Recognition of a CsbD-like protein by an antibody Fv

The surface this antibody covers runs from the end of one helix, across a short glycine-tyrosine-proline loop, and into the next helix, with charged side chains on either side. It belongs to a CsbD-like domain-containing protein from Sandaracinus amylolyticus. All structures here are computed predictions, and each outcome is an assessment of the modelled interface, not a measurement.

Target: MTWDDIAARWRQLKGQVKTEFGKLDDDTFDAIGGDRERLVAALEEKYGYPKEHAVQRVDSWVSRLDLRSRPASATATT

Starting design: VH: QVQLQESGPGLVKPSETLSLTCTVSGGSISTGGILWGWIRQPPGKGLEWIGSINAEGSTYYNPSLKSRVTISVDTSKNQFSLKMNSMTAADTAVYYCARINNFEEEEEEGKIIRFVGYWGQGTLVTVSS VL: QSALTQPPSVSGAPGQRVAISCTGSSAHIGKGAAVHWYQQLPRTAPKLLIYGSDFRASGVPDRFSGSQSGTSASLVITGLQPEDEADYFCQSADGKTGALVFGTGTKVTVL

The two are predicted to dock like this:
Amino acid sequence: MTWDDIAARWRQLKGQVKTEFGKLDDDTFDAIGGDRERLVAALEEKYGYPKEHAVQRVDSWVSRLDLRSRPASATATT
Amino acid sequence: QVQLQESGPGLVKPSETLSLTCTVSGGSISTGGILWGWIRQPPGKGLEWIGSINAEGSTYYNPSLKSRVTISVDTSKNQFSLKMNSMTAADTAVYYCARINNFEEEEEEGKIIRFVGYWGQGTLVTVSS
Amino acid sequence: QSALTQPPSVSGAPGQRVAISCTGSSAHIGKGAAVHWYQQLPRTAPKLLIYGSDFRASGVPDRFSGSQSGTSASLVITGLQPEDEADYFCQSADGKTGALVFGTGTKVTVL
């Protein structure tokens, strides 16, 4: 997923975002609005991460979103 | 960016109480996953952690100093403070306030990550003999 | 005993590699407590170099690296430069008490 895709789906992703980042309250979630830099800043504020650690955590989450949203060859195995 | 500035007297008489305040700017003292600490360094010597406090007021003290140390936080002023009673010449040191990152490592279960992300510039406190 | 043990000094010529050891009790480093490293230039406050055993803090050159194994951690400086002449401290924490435990310090001299 690109960050444009994430922003477009932000409200649909709320459950997954709050499961991954449980310290984000609803007001913080709304303020992020699917913006990568705002999510990074929210992790710094809520988790006490250094910026580079928050970036790594966000990028890891996005990587897992891509894997979960596109199961490889599910229709091709049969 | 987050900055810390110590303030307080640089000279303390023996047996008196040291009182220092740290003013936090560029960030909130209520930031999650942060401990606010005091660390000292006698001239030409190593670093000694004095104690820490979280935004809710929970304190952790160096056992060797605990009987004479009080750390407090004032979130409305974005400040935290150190009081140390019964000062002696052995307490002459540079005193640093510290923003201590405190979080659990995601990839290694139960591993606590606790380090000083930001230091104040330090203030020399001399105890007159 | 509340200090981590470091060599009092190490030295190297510009461009060389130096390594600084940090050893502690099994209650700290040996139980998987992360080790962090600070650089202290003369008459200045310490500055974070490495946290979480091997992560470089923002703005720290990649010639600085950290590692940890058993009861020991190491800071390595490659391509040693004159500005690297400083005191270096390791630090761990007691997860049970919240105590920060600093190393004894190592002076790095650039020849």
């Amino acid at each position: 997923m690109t960050w444009d895709d994430i922003a477009a789906r932000w409200r649909q992703l709320k459950g997954q975002v709050k499961t991954e980042f449980g310290k984000l309250d609803d007001d913080t979630f709304d303020a992020i609005g699917g913006d990568r830099e705002r999510l990074v800043a929210a992790l710094e504020e809520k988790y006490g991460y250094p910026k580079e650690h928050a970036v790594q955590r966000v990028d890891s989450w996005v990587s897992r979103l891509d894997l979960r949203s596109r199961p490889a060859s599910a229709t091709a195995t049969t | 960016q987050v900055q810390l500035q110590e303030s307080g007297p640089g000279l303390v008489k023996p047996s008196e109480t040291l009182s220092l305040t740290c003013t936090v700017s560029g960030g909130s003292i209520s930031t999650g996953g942060i401990l606010w600490g005091w660390i000292r360094q006698p001239p030409g010597k190593g670093l000694e952690w004095i104690g820490s406090i979280n935004a809710e007021g929970s304190t952790y003290y160096n056992p060797s100093l605990k009987s004479r140390v009080t750390i407090s936080v004032d979130t409305s002023k974005n400040q935290f403070s150190l009081k140390m009673n019964s000062m002696t010449a052995a307490d002459t040191a540079v005193y640093y306030c510290a923003r201590i990152n405190n979080f659990e490592e995601e990839e290694e279960e139960g591993k606590i990550i606790r380090f000083v992300g930001y230091w104040g510039q330090g203030t020399l406190v001399t105890v007159s003999s | 005993q509340s200090a981590l043990t470091q060599p009092p000094s190490v030295s190297g010529a510009p461009g060389q590699r130096v390594a600084i050891s940090c050893t502690g009790s099994s209650a700290h480093i040996g139980k998987g407590a992360a080790v962090h490293w600070y650089q202290q230039l003369p008459r200045t406050a310490p500055k974070l170099l490495i946290y979480g055993s091997d992560f470089r803090a923002s703005g720290v050159p990649d010639r600085f690296s950290g590692s940890q194994s058993g009861t020991s951690a190491s800071l390595v400086i490659t391509g040693l430069q004159p500005e690297d002449e400083a005191d270096y401290f390791c630090q761990s924490a007691d997860g049970k008490t919240g105590a920060l435990v600093f190393g004894t310090g190592t002076k790095v001299t650039v020849l």

Antibody residues are marked VH or VL and numbered sequentially along each chain, not by an antibody convention. At the start, VH F103, VH F115 and VL Y51 gather around target P50, while VH N101 hydrogen-bonds to the backbone of target G48. CDR-H1 lies against target E45 and G48, and VH E106 forms a salt bridge with target R57.

Round 1 combines VH F103L with VL Y51H and ranks far worse than the starting design, which remains the current lead. Both original rings rest on target P50, and the phenylalanine also meets target Y49 and H53. The variant cannot be placed reliably on the target, so its contacts are unknown.

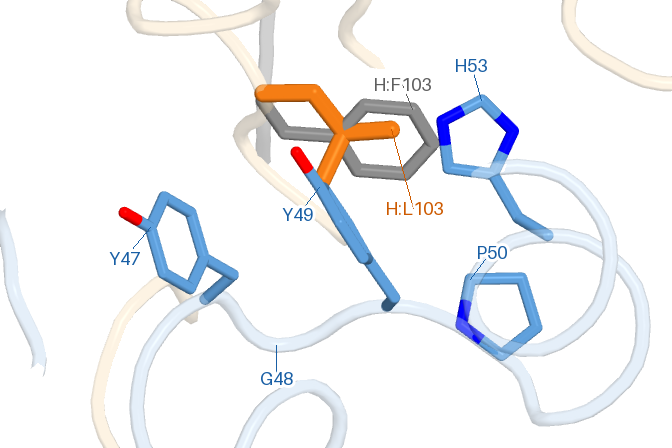
VH F103L is shown with the old side chain in gray, the new one in orange, and target residues including Y49, P50 and H53 in blue. In every panel, a dashed line is a polar contact in that particular model; a bond that most other predictions lack is treated as absent in the text.

Round 2 brings VH S30K, N102R and G117Y, for a predicted gain. Where glycine made no lasting contact, VH Y117 lies against target P50 and E52 and hydrogen-bonds to the latter. It seems the likeliest contributor, since VH K30 stays clear of the target and VH R102 only grazes it, but it is not tested alone. Backbone bonding to target E45 also passes from VH G32 to G33. All three edits are carried forward.

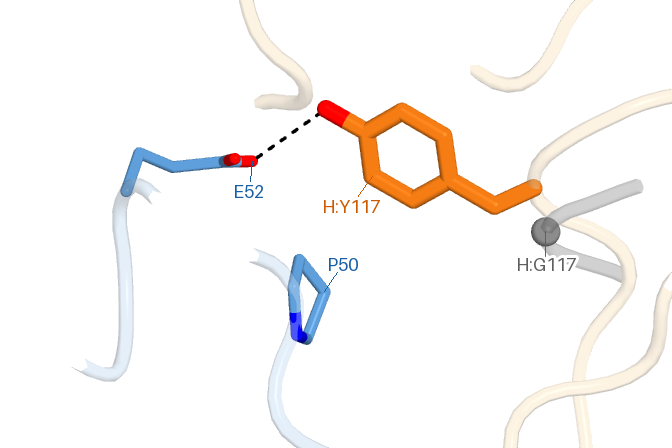
VH G117Y beside target P50 and E52.

With VH G32A, G33A and F103I, round 3 ranks about level with the current lead and is not kept. The isoleucine retains contact with target Y49 but gives up P50 and H53, and VL Y51 loses its hydrogen bond to target E52. New contacts may compensate: VH T31 and A32 settle against target E45, and VH E105 bonds to target Y49.

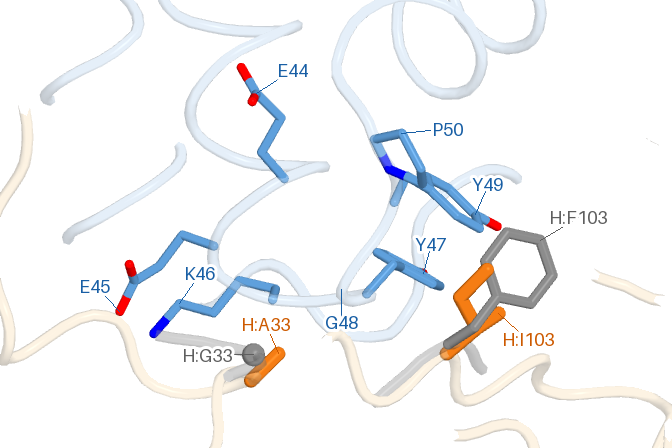
VH F103I and G33A along target E44 through P50.

Round 4, made of VH G32Y, VH E106A and VL Y51R, is predicted to bind far worse. No dependable binding geometry emerges. Of the replaced residues, only the framework tyrosine VL Y51 is well engaged in the current lead, covering target P50 and H53 and bonding to E52, which makes its removal a plausible cause.

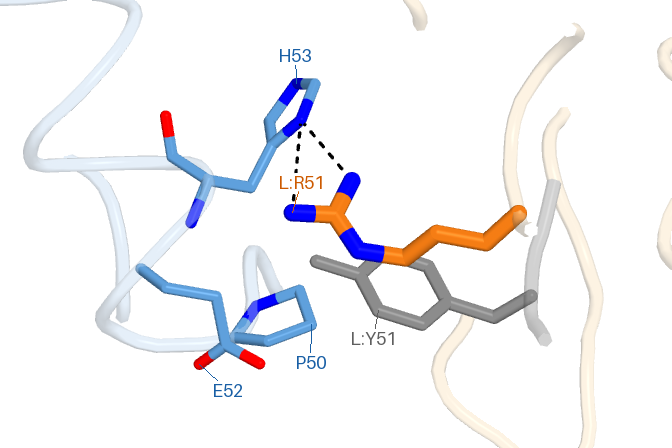
VL Y51R near target P50, E52 and H53.

In round 5, VH F103A, VH E105N and VL R56K give a large predicted loss. The variant's placement is uncertain. Alanine is probably too small to replace a ring that spans target Y49, P50 and H53, although the other two edits, both at the fringe of the interface, may contribute.

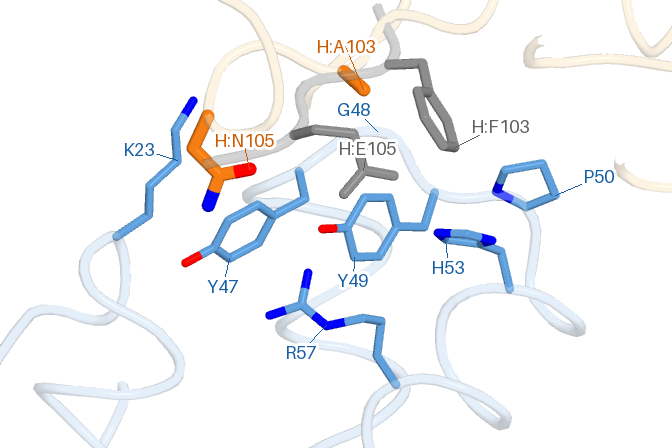
VH F103A and E105N, laid onto the earlier design's pose, near target Y49, P50 and H53.

Round 6 pairs VH G32I with VL A33S, and the modelled interaction gets weaker. Like the glycine, the isoleucine merely brushes target E44 and E45, and VH G33 loses its backbone hydrogen bond to target E45. A branched side chain may restrict the loop while offering nothing in return. VL position 33 has no stable target contact in either form.

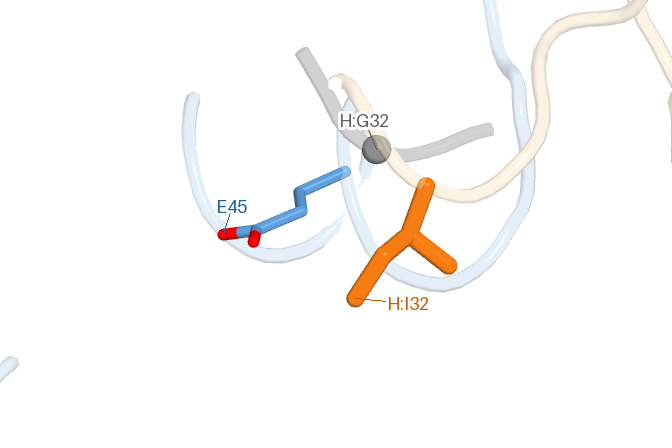
VH G32I next to target E45.

The round 7 variant, with VH E105Q, VL Y51R and VL F55L, is expected to be a weaker binder. The arginine makes a salt bridge with target E52, but the tyrosine's cover of target P50 and H53 is gone, as is the phenylalanine's contact with H53. The antibody shifts, and VH Y117 lets go of target E52. A new charge pair apparently does not repay these losses.

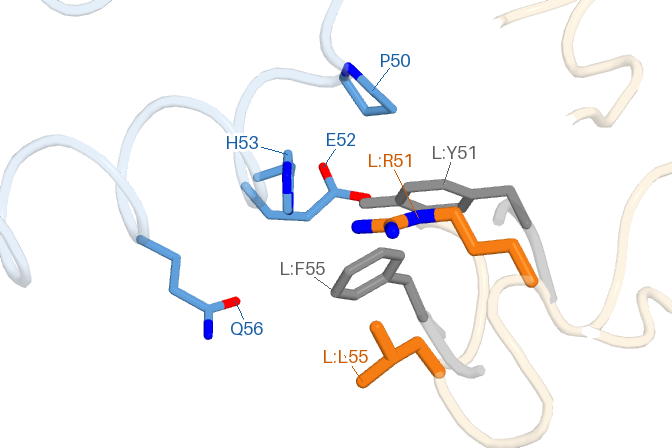
VL Y51R and F55L with target P50, E52, H53 and Q56.

Round 8 introduces VH G32Q and E105Q and ranks worse. VH Q32 now lies against target E45 and K46, VH E106 pairs with target R57, and VH position 105 gives up only a glancing contact with target Y49. These contacts do not explain the result.

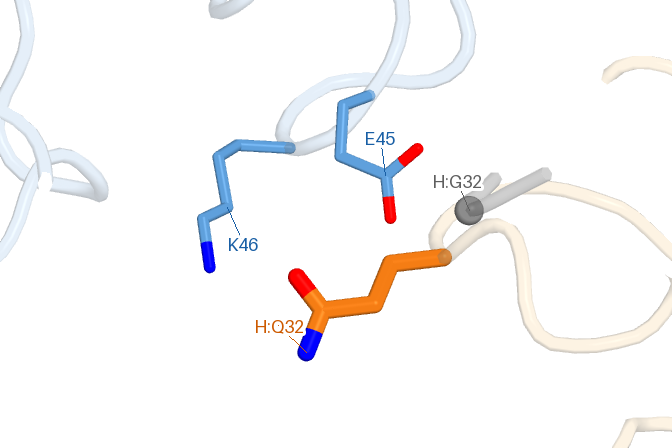
VH G32Q beside target E45 and K46.

After VH I113L, R114K and Y117M in round 9, the modelled interaction gets much weaker. The complex has no reliable arrangement. The first two positions had no persistent target contact, so suspicion falls on the methionine, which lacks the ring and hydroxyl that tyrosine presents to target P50 and E52.

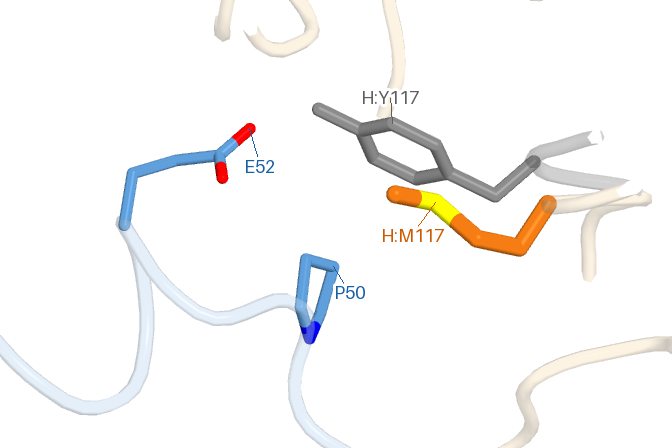
VH Y117M near target P50 and E52.

Round 10 makes VH T31R and G33A, and the design is predicted to bind better. The alanine preserves the backbone hydrogen bond to target E45, and the arginine just reaches that glutamate, which the threonine did not. Nearby, VH K30 gains a salt bridge with target E45, and VH F103 extends onto target G48. Positive charge near this acidic helix end may help, as may a less flexible loop. Both edits join the current lead.

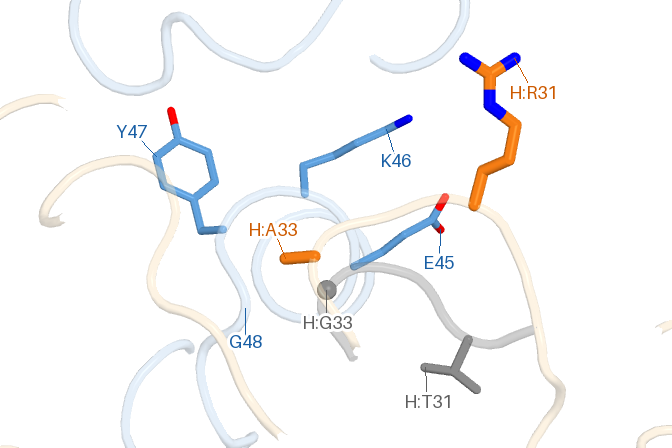
VH T31R and G33A along target E45 through G48.

Round 11 is the single edit VH G32E, a predicted gain. The glycine hardly met target E45, whereas the glutamate lies against target E45 and K46, makes a backbone hydrogen bond to E45 and forms a salt bridge with K46. It also brings two negative charges close together. VH R31, which takes over the salt bridge to target E45 from VH K30, may ease that repulsion. The edit is kept.

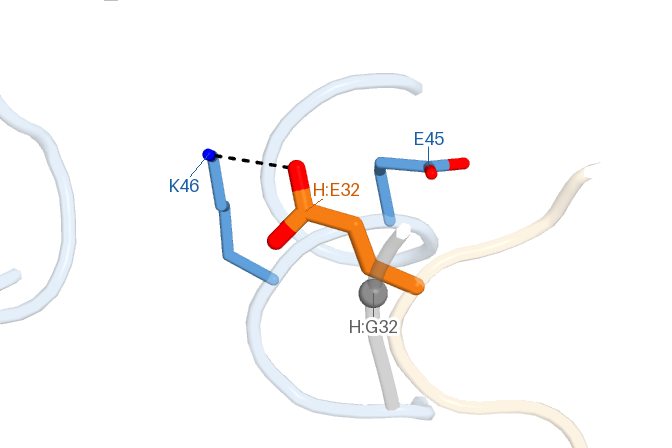
VH G32E beside target E45 and K46.

VH R31H, VH N101W and VL S58K together rank far worse in round 12. The original residues make polar contacts with target E45, G48 and E52 respectively, and the variant finds no convincing placement. Tryptophan may be too bulky for the asparagine's site against the target backbone, but the three effects cannot be separated.

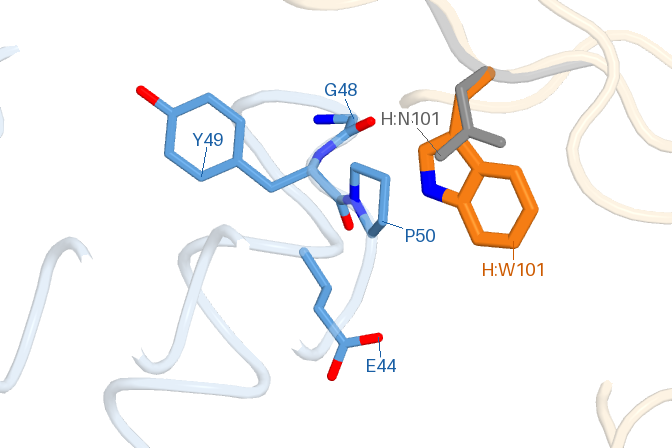
VH N101W, laid onto the earlier design's pose, near target G48, Y49 and P50.

Round 13 applies VL Y51L and A57G, with a large predicted loss. The new contacts cannot be read with confidence. Leucine cannot reproduce the tyrosine's hydrogen bond to target E52 or its flat face against P50 and H53, and glycine may loosen CDR-L2 where alanine only skimmed the target.

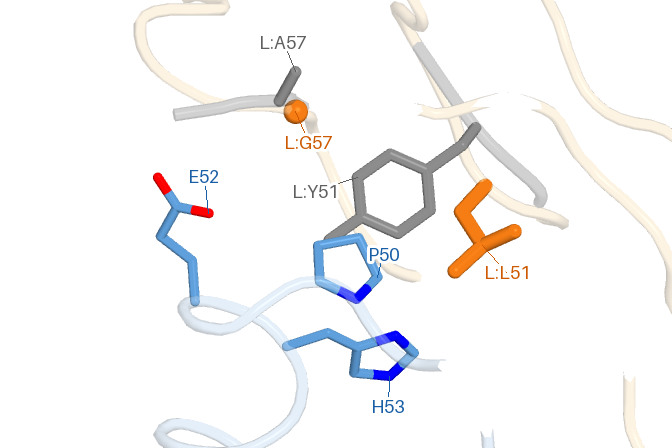
VL Y51L and A57G with target P50, E52 and H53.

Carrying VH E32N and R102W, the round 14 variant is expected to be a much weaker binder. The shorter, neutral asparagine loses the salt bridge to target K46 and scarcely reaches E45, while the tryptophan remains as peripheral as the arginine was. A backbone hydrogen bond between VH E104 and target Y47 also disappears, so both loops may be affected.

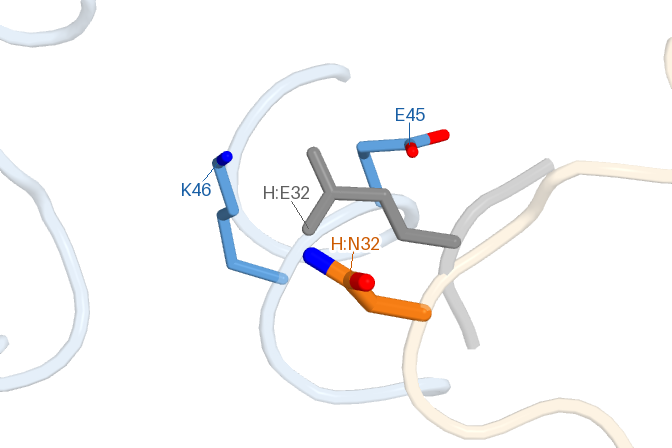
VH E32N beside target E45 and K46.

Round 15 tests VH N101Q alone and ranks far worse. Glutamine still bonds to the backbone of target G48, but VH E104 loses its backbone bond to target Y47. The extra methylene may push CDR-H3 out of register, though the contact changes look modest for so large an effect.

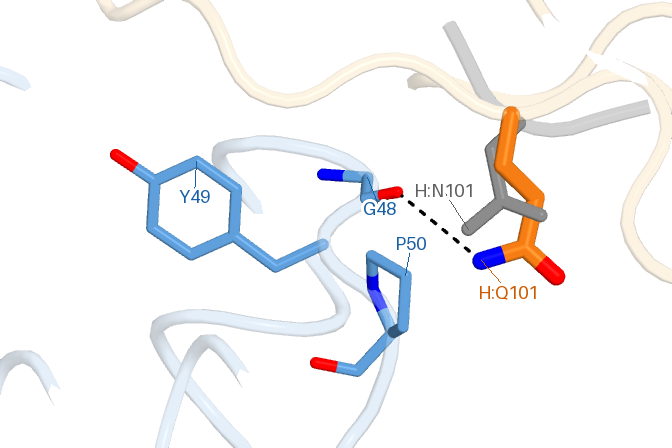
VH N101Q near target G48, Y49 and P50.

In round 16, VH A33V and VL F55I weaken the modelled interaction. Isoleucine keeps the contact with target H53, and valine presses more closely on target Y47 and G48 than alanine did. That added bulk may displace its neighbours, since VH E32 eases away from target E45 and VH E104 loses its bond to target Y47.

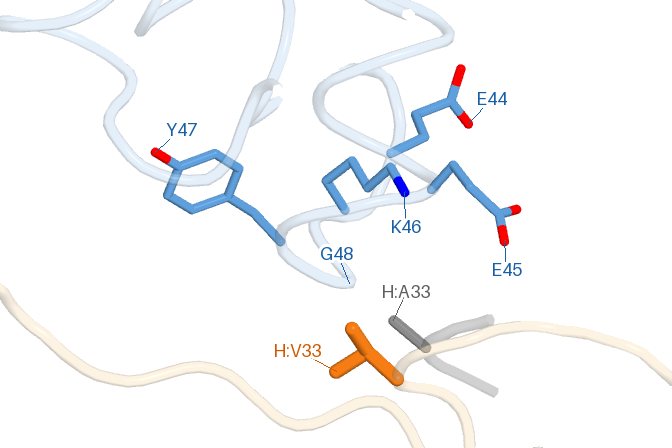
VH A33V along target E44 through G48.

Round 17, VH N101S alone, is predicted to bind far worse. Serine appears too short to keep the hydrogen bond to target G48. The bonds from VH E104 to target Y47 and from VL Y51 to target E52 go with it, suggesting that asparagine helps position the wider interface.

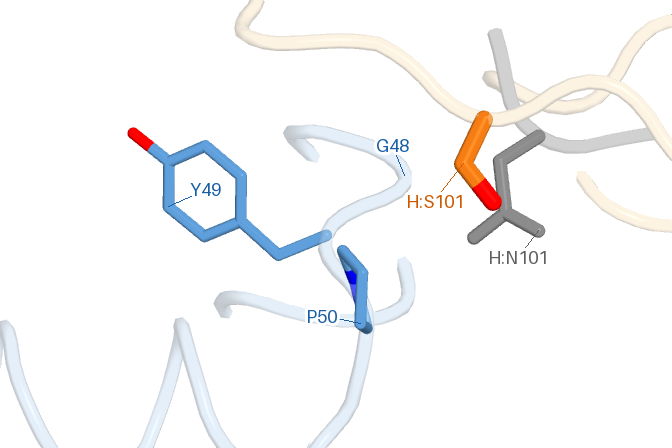
VH N101S near target G48, Y49 and P50.

Round 18 combines VH E32A, VH E56S and VL D54S, for a predicted loss. Alanine retains the backbone hydrogen bond to target E45 but gives up the side-chain packing and the salt bridge with target K46. This is the likeliest cause, as the other two positions have no regular target contact before or after.

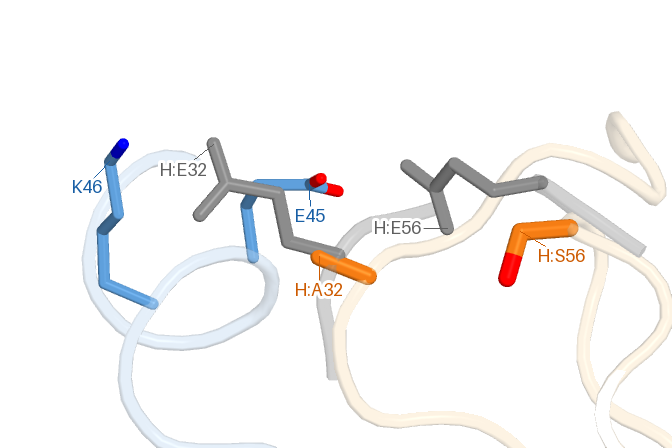
VH E32A and E56S with target E45 and K46.

The best design overall is that of round 11, which ranks far better than the start and has a confidently predicted interface. It carries VH S30K, T31R, G32E, G33A, N102R and G117Y, with VL unchanged.

Final design: VH: QVQLQESGPGLVKPSETLSLTCTVSGGSIKREAILWGWIRQPPGKGLEWIGSINAEGSTYYNPSLKSRVTISVDTSKNQFSLKMNSMTAADTAVYYCARINRFEEEEEEGKIIRFVYYWGQGTLVTVSS VL: QSALTQPPSVSGAPGQRVAISCTGSSAHIGKGAAVHWYQQLPRTAPKLLIYGSDFRASGVPDRFSGSQSGTSASLVITGLQPEDEADYFCQSADGKTGALVFGTGTKVTVL

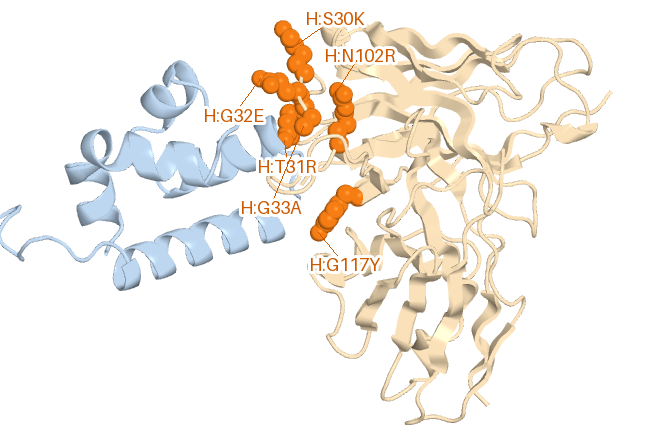
The whole final complex, with the target in pale blue, the binder in pale orange and side chains that differ from the start as orange spheres.

The predictions favor a binder that surrounds target P50 and its neighbours with aromatic rings, here VH F103, F115 and Y117 and VL Y51 and F55. Tyrosine seems to suit VH 117 and VL 51 because it can both cover the proline and hydrogen-bond to target E52, though this evidence comes from combined edits and VH F115 is never varied.

Single edits give the firmest guidance: asparagine at VH 101, facing the backbone of target G48, and glutamate at VH 32, facing target K46. Around that glutamate, the predictions favor a basic residue at VH 31 for target E45 and a small one at VH 33. They disfavor lengthening or shortening VH 101, neutralizing VH 32, stripping the tyrosines from around target P50, and changes that break the backbone pairing of VH E104 with target Y47.